The target was a bacterial PIN family protein, the putative toxin component of a toxin-antitoxin system.

Target sequence: MKIFFDTNVVVSAIITRGFSFDVIKDSIYKHEVFYTAYLLKEVQKVLSTKFPVSDKTIKNAVSLLKKYFIEGKTSPTIDKICRDPDDNQILADAVANEIEILITADKDLLVFKKYKGITIILPKDYWKL

Starting nanobody, numbered sequentially along the chain: QVQLVESGGGLVQPGGSLRLSCVASGFTVSDYNMNWFRQAPGKEREFVAGVNVVTGKLYYADSVKGRFTVSRDDAKNTVYLQMNSLKPEDTGVYYCKRKDLLTATKLWGQGTQVTVSS

Predicted complex (target, then binder):
């Protein structure tokens, strides 16, 4: 299946190496996991501003994502259907790459449940796929 | 400790202008997505304008595009909404909002009333 992880899940996997890391690790083996330029920029912004990690650690994390994830395209068009534009680019990227499963902890995204053929689930629900 | 305070609302005639300010405390505005929303009586809160912290791009609702301008003053830790050519349908309470990209939590200000009336 084509899978896309939201920024909060990717960052959690990098920092804690716990539950979200196990989900991502299994998903790379069993599915097609995508990244976009926008997702990478968001991950880097959060890592550099919220955590005491070095630039080298951030660059290594980005390198690993690029190695194991499939490069998708950042959508030039943002859907206006999200009430909060903060969520529009992630959904737009997911649509543009024909993503089947979006995995996120963001309650504003989860309220859609499905969006343009994309099923939106929590990390814990990955194991039900 | 962490808060947003809006100001600059008031009563204005159609065609007039107002500038709203959103002053942030306890965090740096340039580290977050900062958005303006409004709520008219009996309606849901709606997006007005904002800035994406990752891309630096400015976003506007279709209803305000060309009339409203969002800007930021990092030295004052403040976000502005310049509102020109105001219409009665712009009447409402205007809110400043921050979204934390890591936690997905939202911080809202108390709001400032804008009334556009003859």
């Amino acid at each position: 299946m084509k899978i896309f992880f939201d920024t909060n899940v990717v960052v959690s996997a990098i920092i804690t190496r716990g539950f979200s890391f196990d989900v991502i690790k299994d998903s790379i083996y069993k599915h097609e996991v995508f990244y976009t330029a926008y997702l990478l920029k968001e991950v880097q912004k959060v890592l550099s501003t919220k955590f005491p990690v070095s630039d080298k650690t951030i660059k290594n994390a980005v390198s690993l994502l690029k190695k194991y994830f499939i490069e998708g395209k950042t959508s030039p068009t943002i859907d206006k259907i999200c009430r909060d534009p903060d969520d529009n680019q992630i959904l737009a990227d997911a649509v543009a790459n024909e993503i089947e499963i979006l995995i996120t902890a963001d309650k504003d995204l989860l309220v859609f449940k499905k969006y343009k053929g994309i099923t939106i689930i929590l990390p814990k629900d990955y194991w039900k796929l | 400790q962490v808060q947003l305070v809006e100001s600059g609302g008031g009563l204005v005639q159609p065609g007039g202008s107002l500038r709203l300010s959103c002053v942030a405390s306890g965090f740096t505005v340039s580290d977050y997505n900062m958005n303006w929303f409004r709520q008219a009586p009996g309606k849901e809160r709606e997006f007005v304008a904002g800035v994406n912290v990752v891309t630096g791009k400015l976003y506007y609702a279709d209803s305000v595009k060309g009339r409203f301008t969002v800007s930021r003053d990092d030295a004052k830790n403040t976000v502005y909404l310049q509102m020109n050519s105001l219409k009665p349908e712009d009447t409402g309470v205007y809110y400043c909002k921050r979204k934390d990209l890591l936690t997905a939590t939202k911080l809202w200000g108390q709001g400032t009333q804008v009334t556009v009336s003859s």

All structures and changes in binding described here were computed, and none has been tested by experiment.

The first candidate carried isoleucine in place of Ser30, a CDR1 residue that only grazed the target's Lys45. Predicted affinity was essentially unchanged, and serine was retained. Isoleucine made the same marginal contact, suggesting that its extra hydrophobic surface had little to rest against.

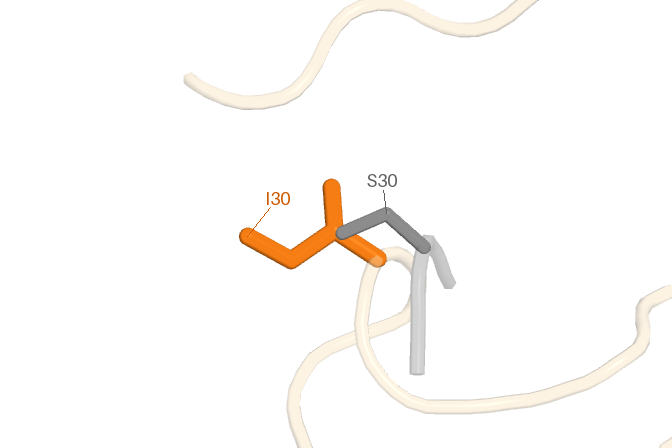
Isoleucine (orange) in place of Ser30 (gray), with no target residue, otherwise drawn in blue, near enough to appear. Only one of the repeated predictions is pictured each time, with dashes for its possible hydrogen bonds; the description keeps to bonds found in a majority of the models.

In CDR2, aspartate was tried in place of Val54, which lay against the target's Tyr38, Lys41 and Glu42. The replacement was predicted to weaken binding greatly and was discarded. No reliable pose emerged, but a plausible cause was the loss of nonpolar contact combined with a negative charge beside Glu42.

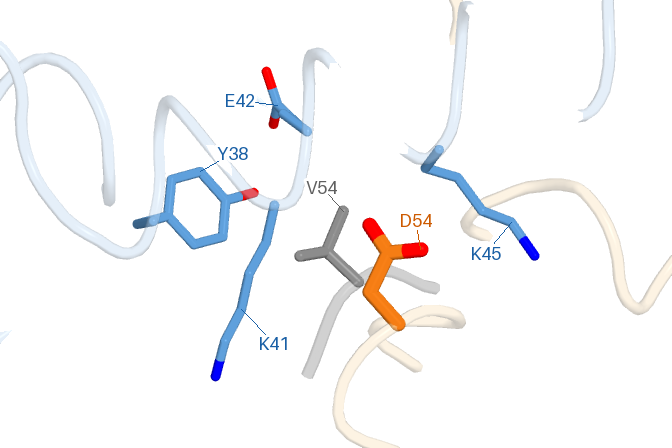
Aspartate in place of Val54, overlaid on the earlier pose, with target Tyr38, Lys41, Glu42 and Lys45.

The next candidate had tyrosine in place of Leu102, a CDR3 residue resting on the target's hydrophobic Val11, Val46 and Phe51. Predicted affinity rose, making this the best design so far. Tyrosine kept those contacts and also reached the target's Ser12, so its larger ring probably covered the patch more fully.

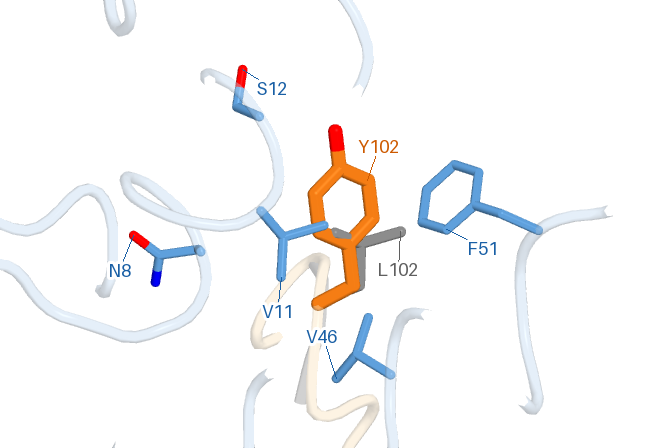
Tyrosine in place of Leu102, with target Asn8, Val11, Ser12, Val46 and Phe51.

Alanine was then put in place of Val53, which leaned from CDR2 onto the target's Lys45. This was predicted to strengthen binding and was carried forward alongside Tyr102. Alanine scarcely reached Lys45, and the binder's Asn35 and Lys99 lost a hydrogen bond and a packing contact, respectively, with the target's Asp86. The contacts therefore did not explain the gain.

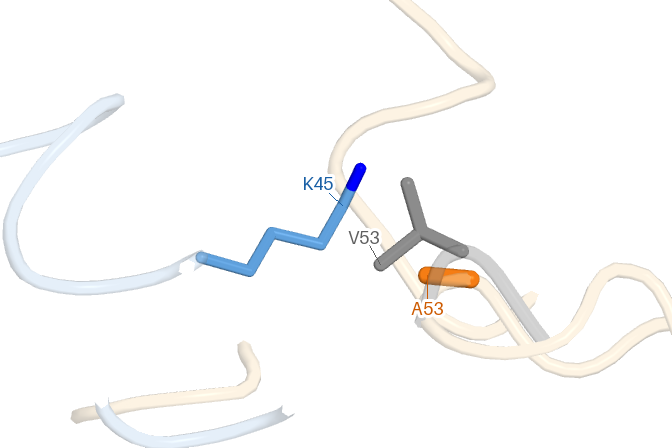
Alanine in place of Val53, with target Lys45.

Aspartate in place of Lys106 reversed the charge of a CDR3 residue that formed a salt bridge with the target's Asp108. Predicted affinity fell sharply, and lysine stayed. The new carboxylate sat near the target's Asp86 and Asp108, so in this design an attraction had apparently given way to uncompensated repulsion.

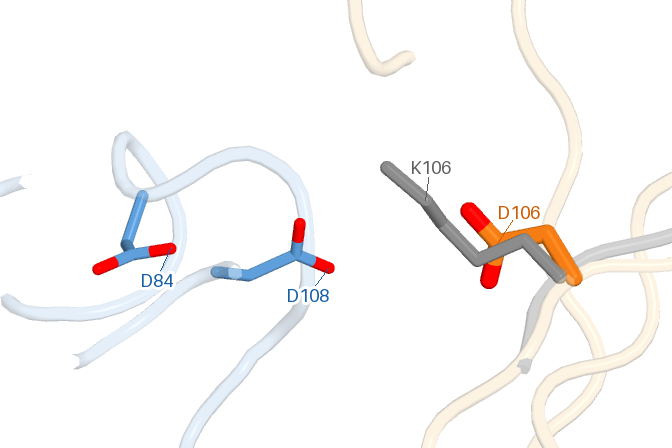
Aspartate in place of Lys106, with target Asp84 and Asp108.

Another candidate had methionine in place of Tyr102, whose CDR3 side chain by now touched the target's Asn8, Val11, Val46 and Phe51. Binding was predicted to weaken markedly, so tyrosine was kept. Methionine lost Phe51, although the backbone of the binder's Ala53 gained a hydrogen bond to the target's Lys45. A flexible chain was probably a poor substitute for a ring beside an aromatic partner.

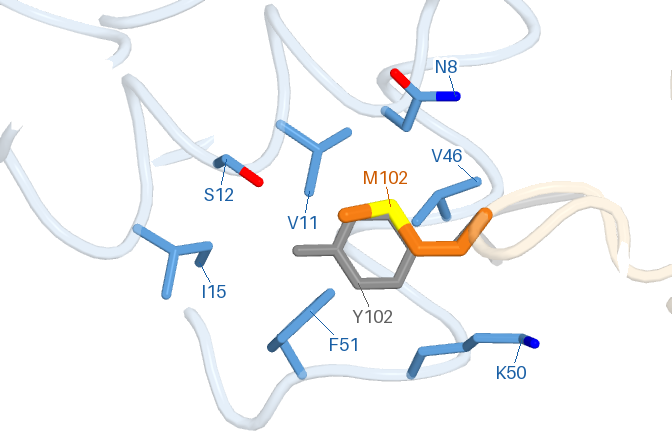
Methionine in place of Tyr102, with target Asn8, Val11, Ser12, Ile15, Val46, Lys50 and Phe51.

Phenylalanine in place of Tyr102 removed only the hydroxyl from the binder's ring on that same patch. Predicted affinity fell, and the candidate was set aside. Phenylalanine touched the same target residues as tyrosine. The comparison implied that the hydroxyl contributed, though no modelled hydrogen bond showed how.

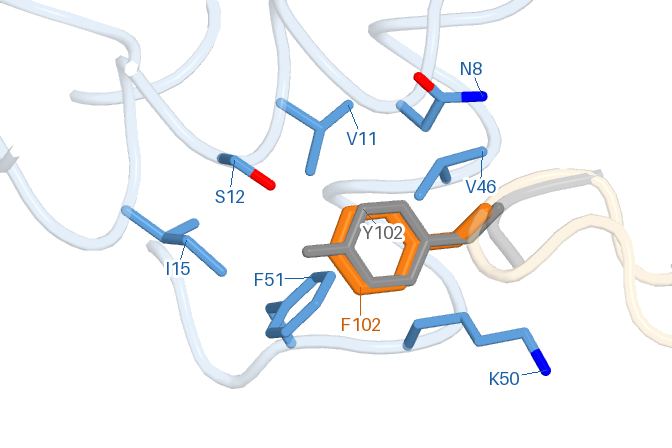
Phenylalanine in place of Tyr102, with target Asn8, Val11, Ser12, Ile15, Val46, Lys50 and Phe51.

In CDR1, aspartate was introduced in place of Tyr32, which was hydrogen bonded to the target's Lys50. Predicted affinity rose substantially, and this became the best design so far. Aspartate formed a salt bridge with Lys50, and the binder's Ala53 gained a backbone hydrogen bond to the target's Lys45. A full negative charge likely suited the lysine better than a neutral hydroxyl had.

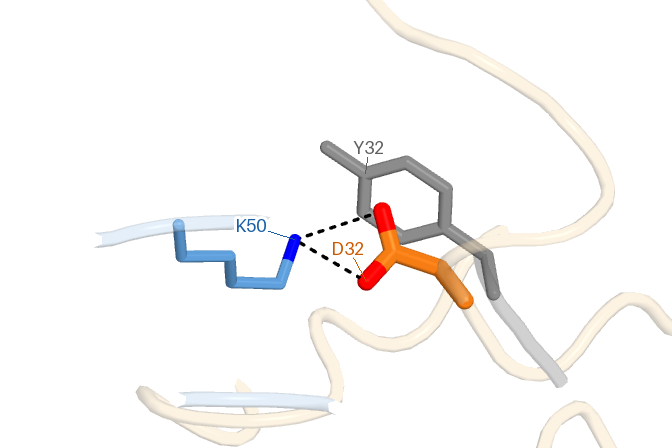
Aspartate in place of Tyr32, with target Lys50.

The following candidate carried tryptophan in place of Ala53, the CDR2 residue whose backbone now bonded to the target's Lys45. A large fall in predicted affinity left alanine in place. The hydrogen bond disappeared, tryptophan hardly touched Lys45, and the binder's Leu101 lost contact with the target's Val46. Since alanine had also outperformed valine, bulk here seemed to hinder a close approach.

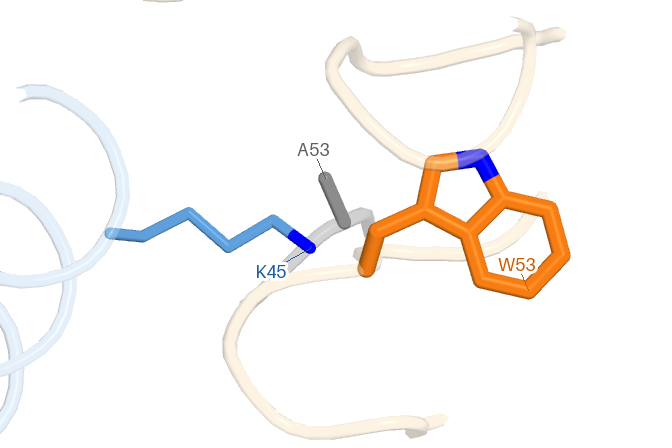
Tryptophan in place of Ala53, with target Lys45.

Isoleucine in place of Leu101 moved the branch point of a CDR3 side chain lying against the target's Glu42, Lys45 and Val46. Predicted binding held about level, and leucine was retained. Isoleucine met the same residues, while the binder's Tyr102 added a contact with the target's Lys50. The site apparently accepted either aliphatic shape.

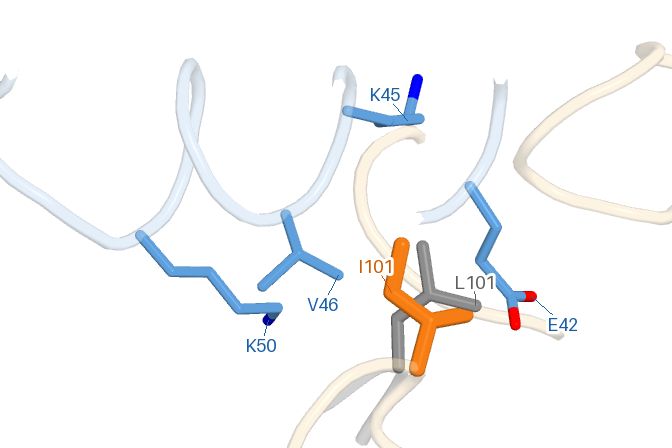
Isoleucine in place of Leu101, with target Glu42, Lys45, Val46 and Lys50.

Asparagine was next tried in place of Val54, still seated in CDR2 against the target's Tyr38, Lys41 and Glu42. Little change in affinity was predicted, so valine remained. Asparagine preserved that packing, hydrogen bonded to the backbones of Tyr38 and Glu42, and bonded through its own backbone to Lys41, while the binder's Tyr59 lost the target's Ile78. The new bonds may only have repaid that loss and the cost of burying an amide. Tolerance of asparagine suggested that charge had been aspartate's main liability here.

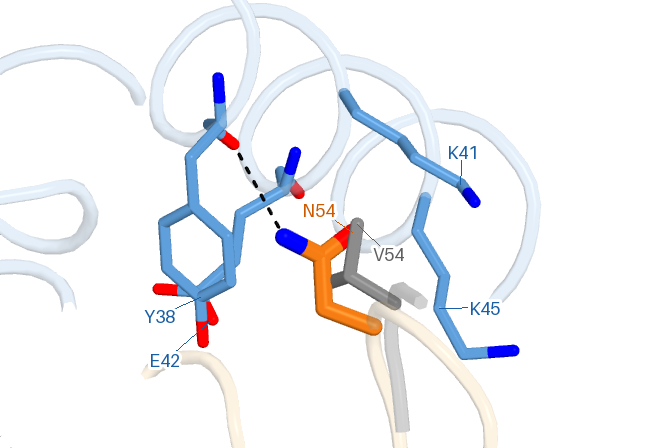
Asparagine in place of Val54, with target Tyr38, Lys41, Glu42 and Lys45.

Aspartate in place of Lys106 recurred in the binder now carrying Asp32, where this CDR3 lysine bridged to the target's Asp84 and Asp108. Predicted affinity hardly moved, and the replacement was not adopted. Aspartate still lay near the like charge of Asp108, and the binder's Tyr59 lost the target's Ile78, but the binder's Lys99 gained a salt bridge with Asp84. That bridge may have offset the penalty seen earlier, making the cost dependent on context.

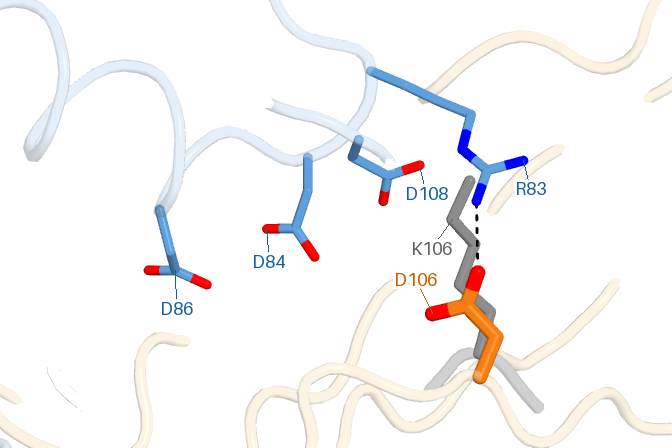
Aspartate in place of Lys106, with target Arg83, Asp84, Asp86 and Asp108.

Leucine in place of Tyr102 restored the starting CDR3 residue where tyrosine touched the target's Asn8, Val11, Val46 and Phe51. The reversion was predicted to weaken binding and was dropped. Leucine kept the hydrophobic partners but exchanged Asn8 for the target's Lys50, again suggesting that tyrosine better spanned the patch and its polar edge.

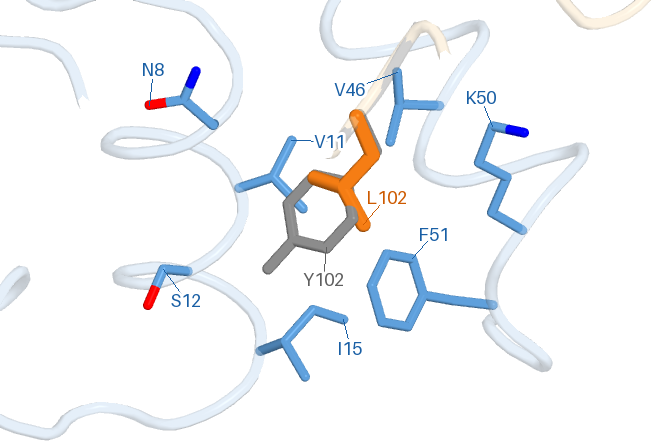
Leucine in place of Tyr102, with target Asn8, Val11, Ser12, Ile15, Val46, Lys50 and Phe51.

A CDR2 candidate had histidine in place of Tyr59, which rested on the target's Ile78. With predicted affinity about the same, tyrosine stayed. Histidine lay against the target's Pro85 instead, probably trading one modest contact for another.

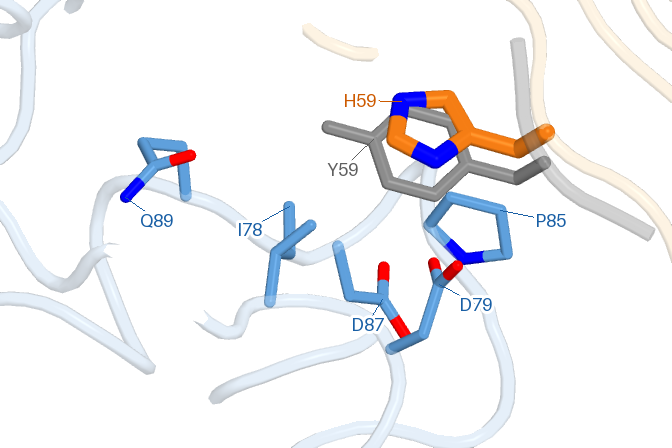
Histidine in place of Tyr59, with target Ile78, Asp79, Pro85, Asp87 and Gln89.

Arginine in place of Leu101 put a charge where CDR3 met the target's Glu42, Lys45 and Val46. Predicted affinity fell, and leucine was kept. Arginine formed salt bridges with the target's Glu42 and Asp87 but gave up Lys45 and Val46, while the binder's Tyr102 exchanged the target's Asn8 for Ser12. The ion pairs seemingly did not repay the lost nonpolar packing.

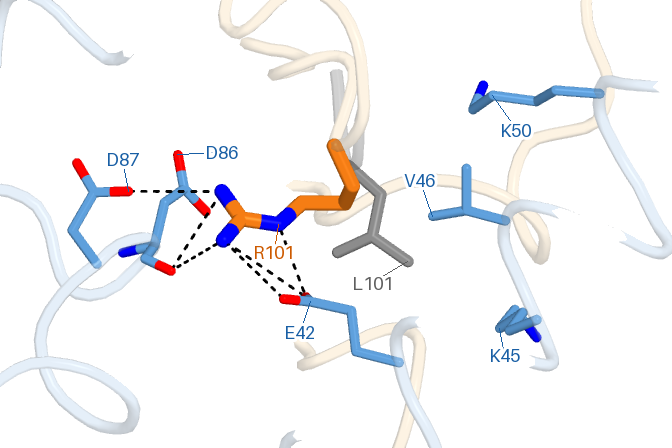
Arginine in place of Leu101, with target Glu42, Lys45, Val46, Lys50, Asp86 and Asp87.

The best design overall combined aspartate in place of Tyr32, alanine in place of Val53 and tyrosine in place of Leu102. Its interface was modelled with confidence, and its predicted affinity was far above that of the starting nanobody.

Final sequence: QVQLVESGGGLVQPGGSLRLSCVASGFTVSDDNMNWFRQAPGKEREFVAGVNAVTGKLYYADSVKGRFTVSRDDAKNTVYLQMNSLKPEDTGVYYCKRKDLYTATKLWGQGTQVTVSS

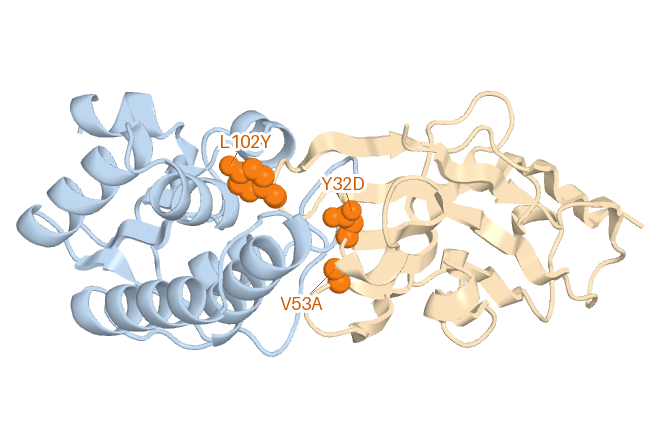
The final complex, with the target pale blue, the binder pale orange and the changed side chains as orange spheres.

The predictions favored a binder with tyrosine at position 102 over the target's Val11, Val46 and Phe51, aspartate at 32 facing the target's Lys50, and a small residue at 53 beside the target's Lys45. They also favored a branched aliphatic residue at binder position 101 and an uncharged one at 54, near the target's Glu42. The binder's Lys97, Lys99 and Lys106 complemented the acidic surface formed by the target's Asp84, Asp106 and Asp108, although only Lys106 was varied, and reversing its charge was very costly in one setting and neutral in another. Binder positions 30 and 59 tolerated the replacements tried. The predictions argued against bulk at 53, negative charge at 54, arginine at 101, and leucine, phenylalanine or especially methionine at 102.